Changing a minibinder against a RinA family regulator

The target is a phage transcriptional regulator of the RinA family from Clostridium, or possibly one domain of it.

Target sequence: MDYKREAIEYLKNYDKLKSALDNLKDEILELKVDIKSIKAIPYSDMPKGSGCINADDELVNKMFRLSRAESEYKSTLKTVNRIDKVLNNFENNNKAYHKVLKGYFIDQYTEEQLMKDFNYSDRHIRRLKQEALRAFAIEVFGIKVIGA

Starting binder sequence: GLAEAIRELRRRSDNDELVDLIEEFADAADDPDVTLGDIADRVLTTLDSARDDENFELFVQIILLILARFRRRRNQ

Modelled complex:
Amino acid sequence: MDYKREAIEYLKNYDKLKSALDNLKDEILELKVDIKSIKAIPYSDMPKGSGCINADDELVNKMFRLSRAESEYKSTLKTVNRIDKVLNNFENNNKAYHKVLKGYFIDQYTEEQLMKDFNYSDRHIRRLKQEALRAFAIEVFGIKVIGA
Amino acid sequence: GLAEAIRELRRRSDNDELVDLIEEFADAADDPDVTLGDIADRVLTTLDSARDDENFELFVQIILLILARFRRRRNQ
Repeated sequence: MDYKREAIEYLKNYDKLKSALDNLKDEILELKVDIKSIKAIPYSDMPKGSGCINADDELVNKMFRLSRAESEYKSTLKTVNRIDKVLNNFENNNKAYHKVLKGYFIDQYTEEQLMKDFNYSDRHIRRLKQEALRAFAIEVFGIKVIGA
Repeated sequence: GLAEAIRELRRRSDNDELVDLIEEFADAADDPDVTLGDIADRVLTTLDSARDDENFELFVQIILLILARFRRRRNQ
């Protein structure tokens, strides 16, 4: 597995994953409201046949969607939290790694902008990017990266 | 199947109360006198309490299986 390439995909998609969390949170809240509204109609008061089937089908479908959205939210949150934990660790313990990874892959700064901000050569920025990516991949993917 | 998934959850989880609740929901799906509407609030509350459980993914898979049983009952 090319862990550097996978690390790049994590960083490049970080903002999209955070947007997905916001969208899923909104969907979960809306579904909970919908389910409570459907439940407020007593089942014994519904007409037998197609009318009762429609309301009951809607409840089942809403609860399916809710359960899937909760699972997707949790999975996405775990990924975002893992990325955040590593970036926060770098912010505290290796600010050069934090700045180059966030700047280049997340905030889409050019190498020229980073050269100016760091007062480094292009060779130095490229080396820093590779070192920071490897360190990020090790912290996210673990010992497998060291063996690769 | 559903029974296999519940056994796996009980083996993994140290939260017997959550596992007991999921078994109760499974029993409700097999009881023709119980509708999903009768238990929906309890399922929602249980999902909320299970969100931080390390076995949440398996818990959701079991809930999806239970909901499929309720759906199947209406097609018969």

All structures and outcomes here are computed predictions, and none has been tested by experiment.

1. The starting binder is the first incumbent, the design to beat. Its R74, on helix 4, rests against the target's D56 and forms a salt bridge with D57. Which way does R74T move predicted binding? Neither way to speak of, so the incumbent stays. Threonine hydrogen-bonds to the target's D57 instead, suggesting that a positive charge is dispensable here.

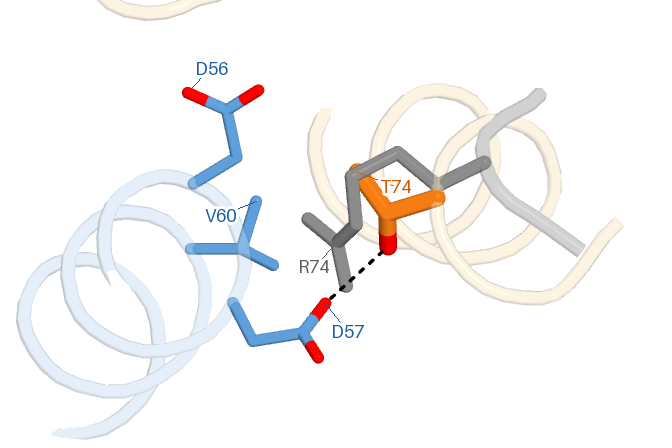
R74T beside the target's D56, D57 and V60, with the old side chain gray, the new one orange and target residues blue. Only one of the repeated predictions is pictured each time, with dashes for its possible hydrogen bonds; some don't hold up in repeat predictions, and the text doesn't count them.

2. The binder's L67, also on helix 4, lies against the target's M63 and F64. What does L67W do to the modelled strength of the complex? It weakens it greatly, and the change is dropped. The variant cannot be placed reliably on the target. Tryptophan is hydrophobic too, but its broad, rigid ring probably overfills a space that suits leucine.

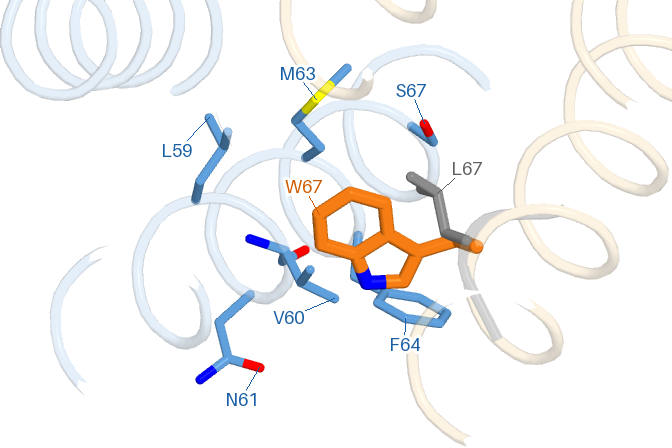
L67W overlaid on the earlier pose, near the target's M63 and F64.

3. On helix 3, the binder's L44 touches the target's I35. How does L44S affect the predicted bound state? It destabilises it severely, and leucine stays. No dependable arrangement of the two chains emerges. Serine is short and polar, so it likely fails to cover the target's nonpolar surface, and it also favors a helix less than leucine does.

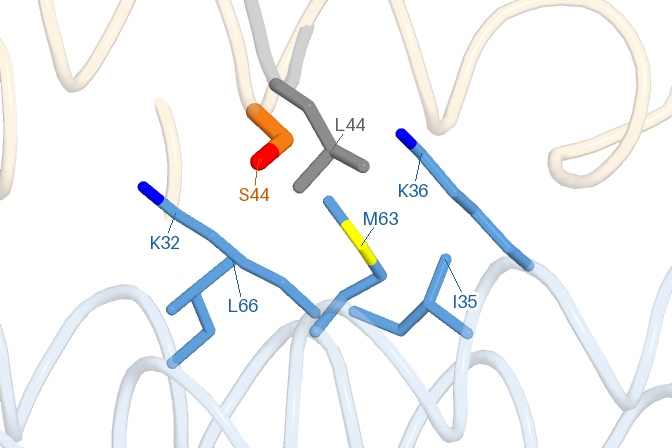
L44S with the target's K32, I35, K36, M63 and L66.

4. This variant combines A40G, F56Y and A68I. The binder's A40 meets the target's K39 and M63, its F56 lies along the target's E70 and K74, and its A68 grazes the target's F64. Do these changes compromise predicted binding? Yes, badly, and all are discarded. The variant's position is uncertain. Glycine may loosen helix 3, though the added hydroxyl or the bulkier isoleucine could also be responsible.

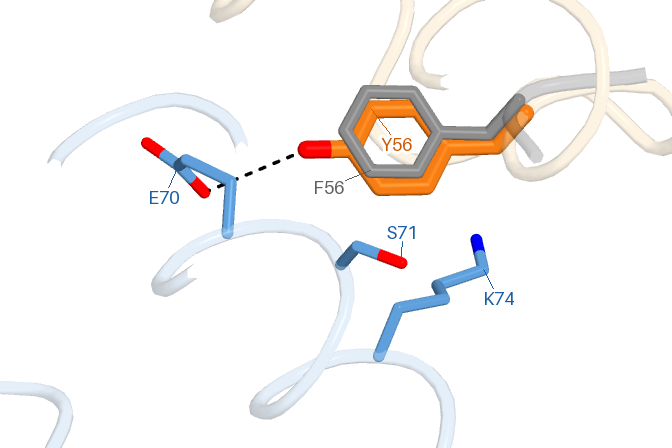
F56Y beside the target's E70, S71 and K74.

5. The binder's R71 reaches across the target's V60 and F64 and hydrogen-bonds to N61. Gain, loss or no change from R71E? A predicted loss, so arginine stays. Glutamate only brushes the target's V60 and F64, and the hydrogen bond is gone. Elsewhere, the binder's R51 settles against the target's E70 and Y73, while the binder's L64 leaves the target's R68. Arginine's reach probably matters, and a negative charge may be unwelcome near the target's D56 and D57.

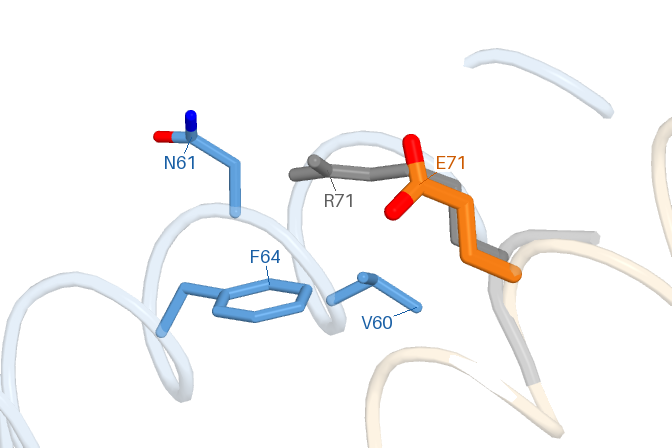
R71E with the target's V60, N61 and F64.

6. Next come D48N, V60A and L64I. The binder's D48 pairs with the target's K32 but sits near the like-charged E70. The binder's V60 touches the target's S67 and S71, and its L64 touches the target's F64, S67 and R68. In which direction does predicted binding go? Steeply down, with no trustworthy placement, and the incumbent stands. Removing a charge, shrinking one side chain and reshaping another may each contribute, but their effects cannot be separated.

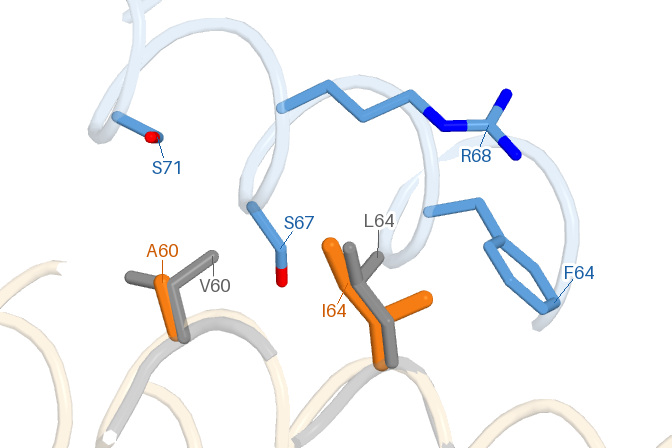
L64I and V60A superimposed on the earlier pose, by the target's F64, S67, R68 and S71.

7. The binder's L36 sits against the target's L59, V60 and M63, its A40 against the target's K39 and M63, and its V60 against the target's S67 and S71. What do L36T, A40Y and V60L do to the complex? They are predicted to weaken it sharply, and the variant is set aside. It finds no convincing way to dock. Tyrosine in an alanine's space is a plausible source of crowding, although nothing isolates it.

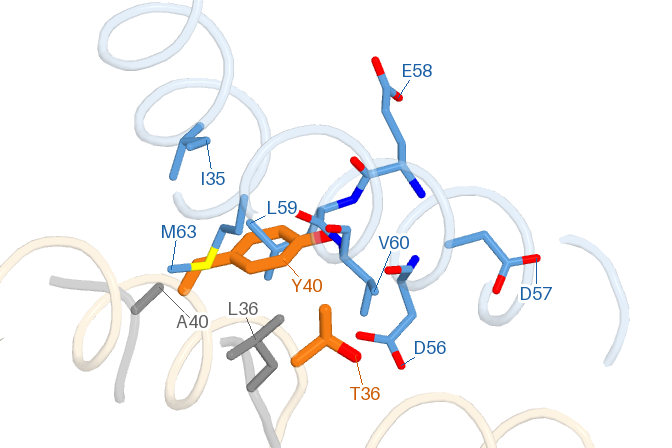
A40Y and L36T overlaid on the earlier pose, near the target's I35, L59, V60 and M63.

8. The binder's D41, on helix 3, leans on the target's K39 and forms a salt bridge with it. How would you describe the bound state after D41E? Essentially unaltered in the prediction, so aspartate stays. The longer glutamate makes only glancing contact with that lysine, while the binder's A40 picks up the target's L59. The salt bridge seems to contribute little, or else the new contact offsets its loss.

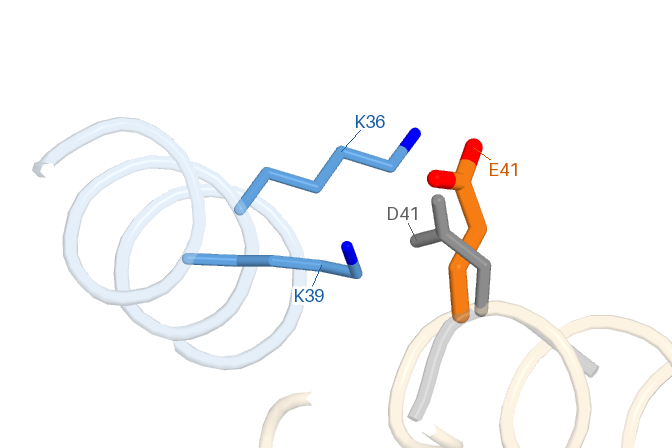
D41E next to the target's K36 and K39.

9. Now take A40M, D41W and F56T. The binder's A40 and D41 both meet the target's K39, with A40 also touching M63, and the binder's F56 covers the target's E70 and K74. Is binding compromised? Yes, heavily in the prediction, and nothing is kept. The docking is too uncertain to yield contacts. Added bulk on helix 3 and the loss of a ring on helix 4 are both possible causes.

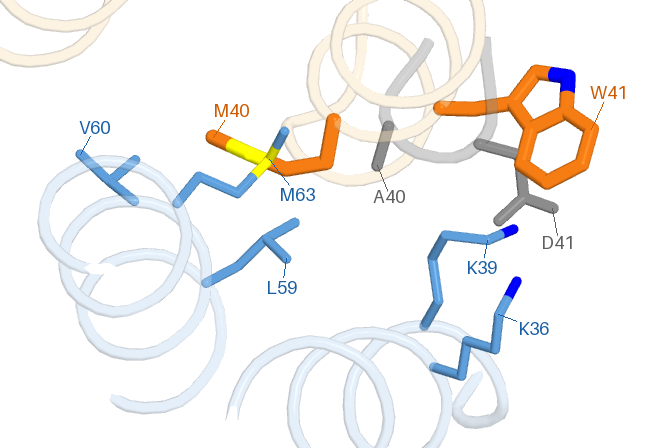
A40M and D41W superimposed on the earlier pose, near the target's K36, K39, L59 and M63.

10. This variant carries A40V, D41S and L67H. The binder's A40 touches the target's K39 and M63, its D41 pairs with that same lysine, and its L67 contacts the target's M63 and F64. Gain, loss or no change? A large predicted loss, leaving the incumbent in place. No reliable complex appears. Histidine brings a polar ring to a hydrophobic patch, which may be costly, though the other changes could share the blame.

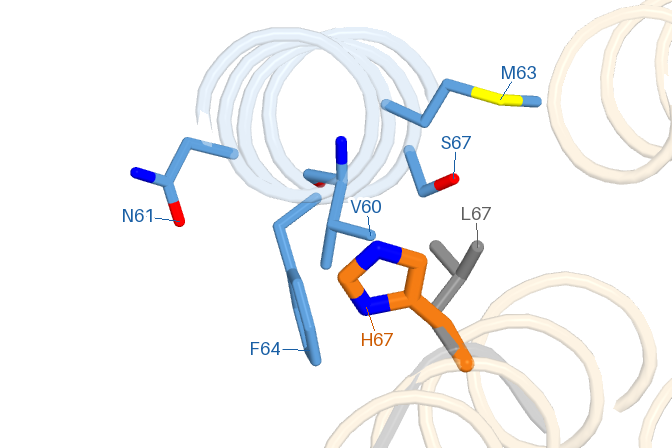
L67H overlaid on the earlier pose, beside the target's V60, M63 and F64.

11. The binder's R42, on helix 3, makes no consistent contact with the target. Which way does R42M move predicted binding? Upward, and this variant becomes the incumbent. Methionine has no lasting contact either, but the binder's I39 now meets the target's M63 and its L47 meets the target's E70. The binder's L36 trades the target's V60 for D56, and the binder's R74 loses its salt bridge to the target's D57. The effect looks indirect, perhaps through how helix 3 settles, and the contacts do not establish a cause.

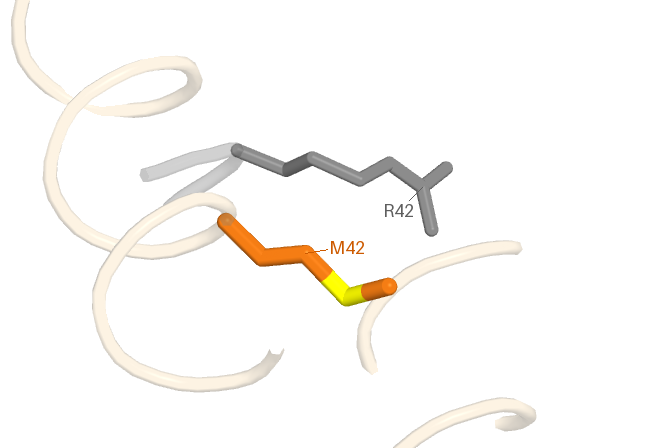
R42M, with no target residue near enough to be drawn.

12. L36T, R51F and R74L come together. The binder's L36 touches the target's D56, L59 and M63, and its R74 now pairs with that D56. Its R51 forms a salt bridge with the target's E70, has a backbone hydrogen bond with K74, and lies near the like-charged K32. What happens to the strength of the complex? It is predicted to rise, and all three changes join R42M in the new incumbent. The binder's T36 hydrogen-bonds to the target's D56 and still touches L59. Its F51 rests on the target's Y73 and K74, keeping the backbone bond, while its L74 only skims the target's D56 and V60. The binder's D53 also gains a backbone hydrogen bond with the target's K74. Aromatic contact, relief of repulsion and threonine's hydrogen bond could all help, but none can be credited alone. L36T evidently can be accommodated, despite its appearance in variant 7.

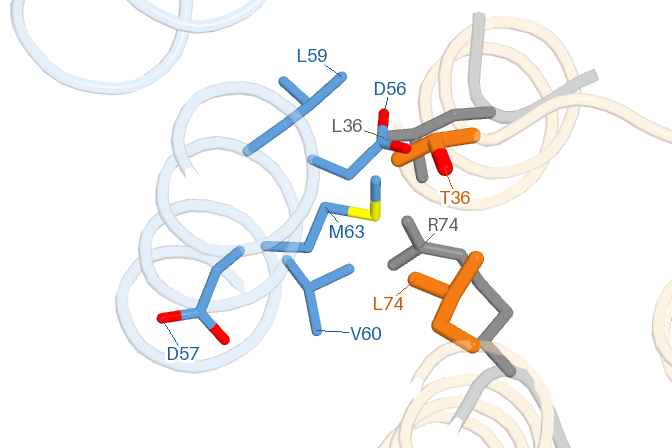
L36T and R74L with the target's D56, D57, L59, V60 and M63.

13. Consider I39K, A40L and R71Q. The binder's I39 touches the target's M63, and its A40 touches the target's K39, L59 and M63. Its R71 spans the target's V60 and F64, bonding to N61 and now also to D57. How does the modelled bound state fare? It is strongly destabilised, with no clear placement, and the changes are dropped. Charge and bulk beside the target's M63 may hurt, as may losing arginine's salt bridge.

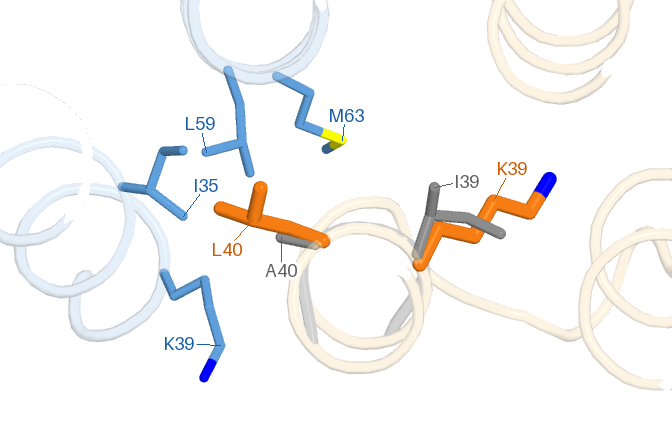
A40L and I39K superimposed on the earlier pose, near the target's I35, K39, L59 and M63.

14. The binder's L67 still lies against the target's M63 and F64. Does L67Y compromise predicted binding? Yes, severely, so leucine stays. The binder shifts, and tyrosine hydrogen-bonds to the target's D56 while lying on L59, V60 and M63, away from F64. Despite some new contacts elsewhere, the binder's I39 and A40 both lose the target's M63. As with tryptophan and histidine, a ring seems to fit poorly here, and the new hydrogen bond does not make up the difference.

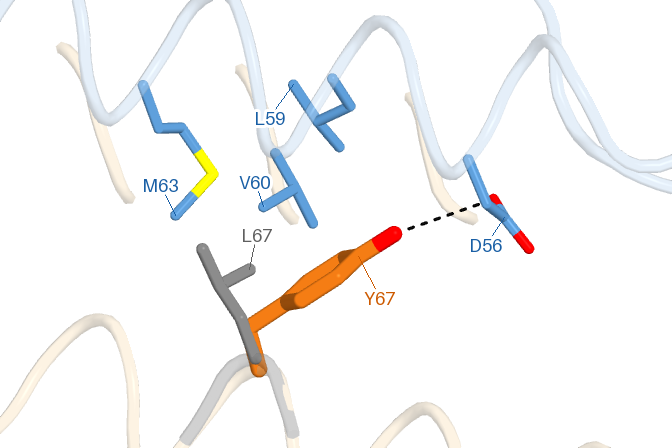
L67Y with the old binder overlaid on the new pose, beside the target's D56, L59, V60 and M63.

15. Next are L47A, I63F and L64M. The binder's L47 contacts the target's L66, S67 and E70, its I63 grazes the target's S67, and its L64 touches the target's F64 and R68. Gain, loss or no change? A large predicted loss, and none is retained. Alanine scarcely reaches the target's E70, phenylalanine still only grazes S67, and methionine keeps leucine's partners and adds S67. The binder's R71 also loses the target's F64. The gap left at position 47 is a likely cause, though it is not tested alone.

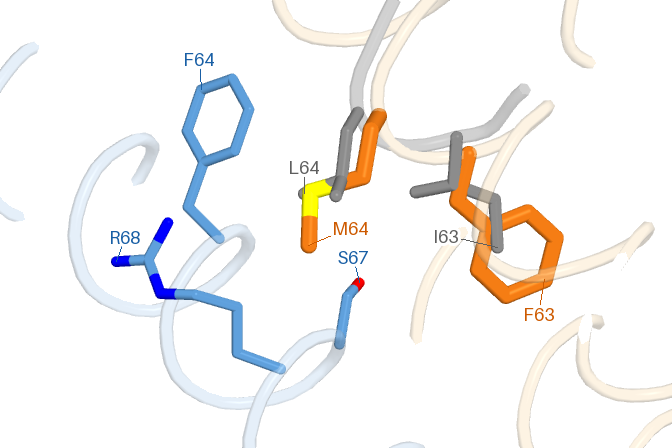
L64M and I63F with the target's F64, S67 and R68.

16. This variant combines L47F, E57K and V60A. The binder's L47 touches the target's L66, S67 and E70, its E57 hydrogen-bonds to the target's S71, and its V60 lies against both serines. Where does predicted binding go? Far down, so the incumbent remains. Phenylalanine keeps the target's S67 and E70 but misses L66, lysine finds no stable partner, and alanine hardly reaches S71. The binder's D53 loses its backbone bond too. Contact thins along this stretch of target helix, which probably explains the decline.

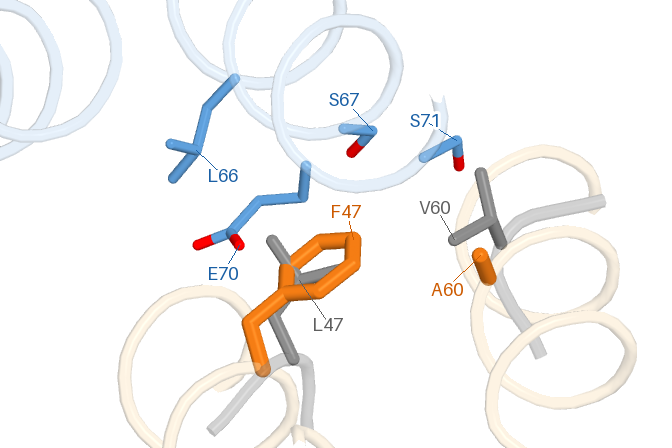
L47F and V60A beside the target's L66, S67, E70 and S71.

17. The binder's F51 rests on the target's Y73 and K74, its loop residue D53 has a backbone hydrogen bond with that lysine, and its L67 meets the target's M63 and F64. What do F51M, D53R and L67Y do to the complex? They greatly weaken it in the prediction, leaving its arrangement uncertain, and are discarded. L67Y was damaging alone and could account for this, so little is learned about the other two.

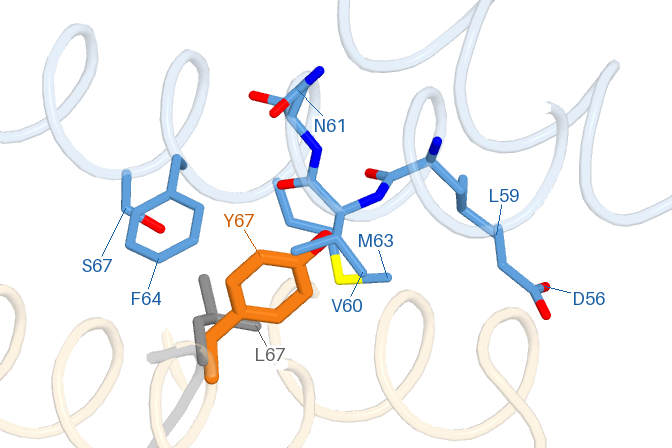
L67Y superimposed on the earlier pose, near the target's D56, V60, M63 and F64.

18. A40G, V43I and D48K all lie on helix 3. The binder's A40 touches the target's K39, L59 and M63, its V43 touches that same methionine, and its D48 pairs with the target's K32. What becomes of the predicted bound state? It is badly destabilised, with no credible docking, and the incumbent holds. The new lysine may repel the target's K32, while glycine could loosen the helix and isoleucine could crowd the target's M63.

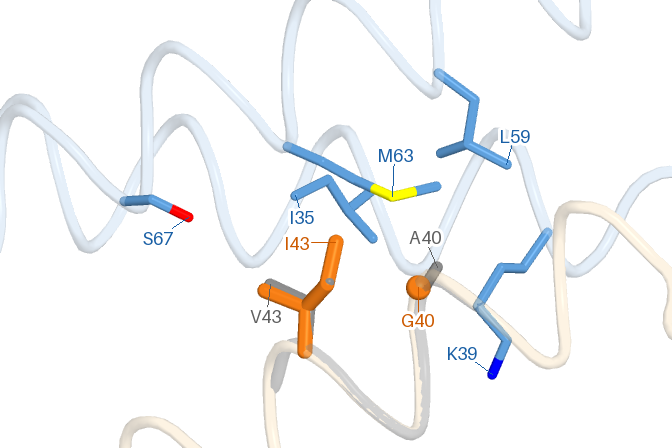
A40G and V43I overlaid on the earlier pose, near the target's K39, L59 and M63.

19. Take L44M, D48E and L74Q. The binder's L44 now lies against the target's K32 and K36, its D48 pairs with that K32, and its L74 skims the target's D56 and V60. Is binding compromised? No, it is predicted to stay about level, so the incumbent is kept. Methionine contacts the target's I35, glutamate has no regular partner, and glutamine remains at the fringe. Unlike serine, methionine preserves hydrophobic bulk at position 44, which may be why it is tolerated. The salt bridge to the target's K32 appears expendable in this combination.

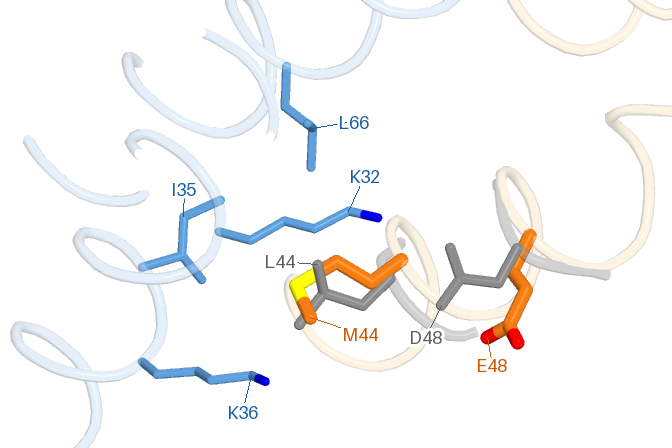
L44M and D48E with the target's K32, I35, K36 and L66.

The best design overall is variant 12, carrying L36T, R42M, R51F and R74L. It is predicted to bind far better than the starting binder, and its modelled interface is a confident one.

Final binder sequence: GLAEAIRELRRRSDNDELVDLIEEFADAADDPDVTTGDIADMVLTTLDSAFDDENFELFVQIILLILARFRRRLNQ

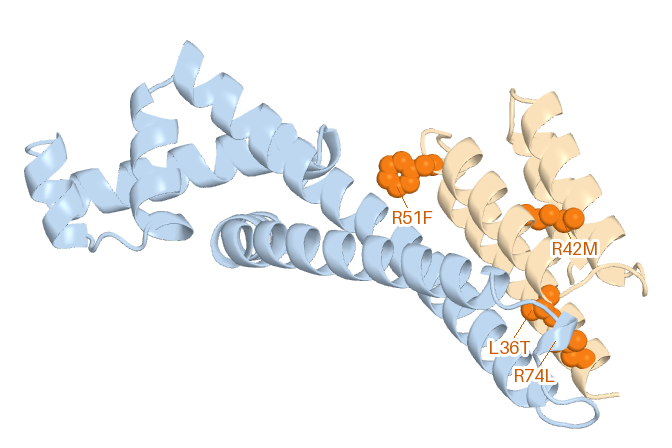
The final complex, with the target pale blue, the binder pale orange and the side chains that differ from the start as orange spheres.

The predictions favor a close, largely nonpolar fit of binder helices 3 and 4 around the target's M63, F64 and S67. Single changes give the clearest guidance on the binder: keep leucine at 67 and avoid rings there, keep a sizeable hydrophobic side chain at 44, and prefer arginine to glutamate at 71, where it reaches the target's D57, V60, N61 and F64. Methionine is favored over arginine at 42, although it lies outside the interface.

Combined changes give more tentative advice. The predictions favor the binder's A40, since every variant that shrinks or enlarges it fares poorly, along with its nonpolar I39, V43, L47, F56, V60 and L64. Toward the ends of the interface, they favor threonine at 36 beside the target's D56 and phenylalanine at 51 against the target's Y73 and K74. Binder position 74 accepts varied side chains, and positions 41 and 48 tolerate glutamate even without their salt bridges. What to avoid is crowding, hollowing out or adding charge to the hydrophobic centre.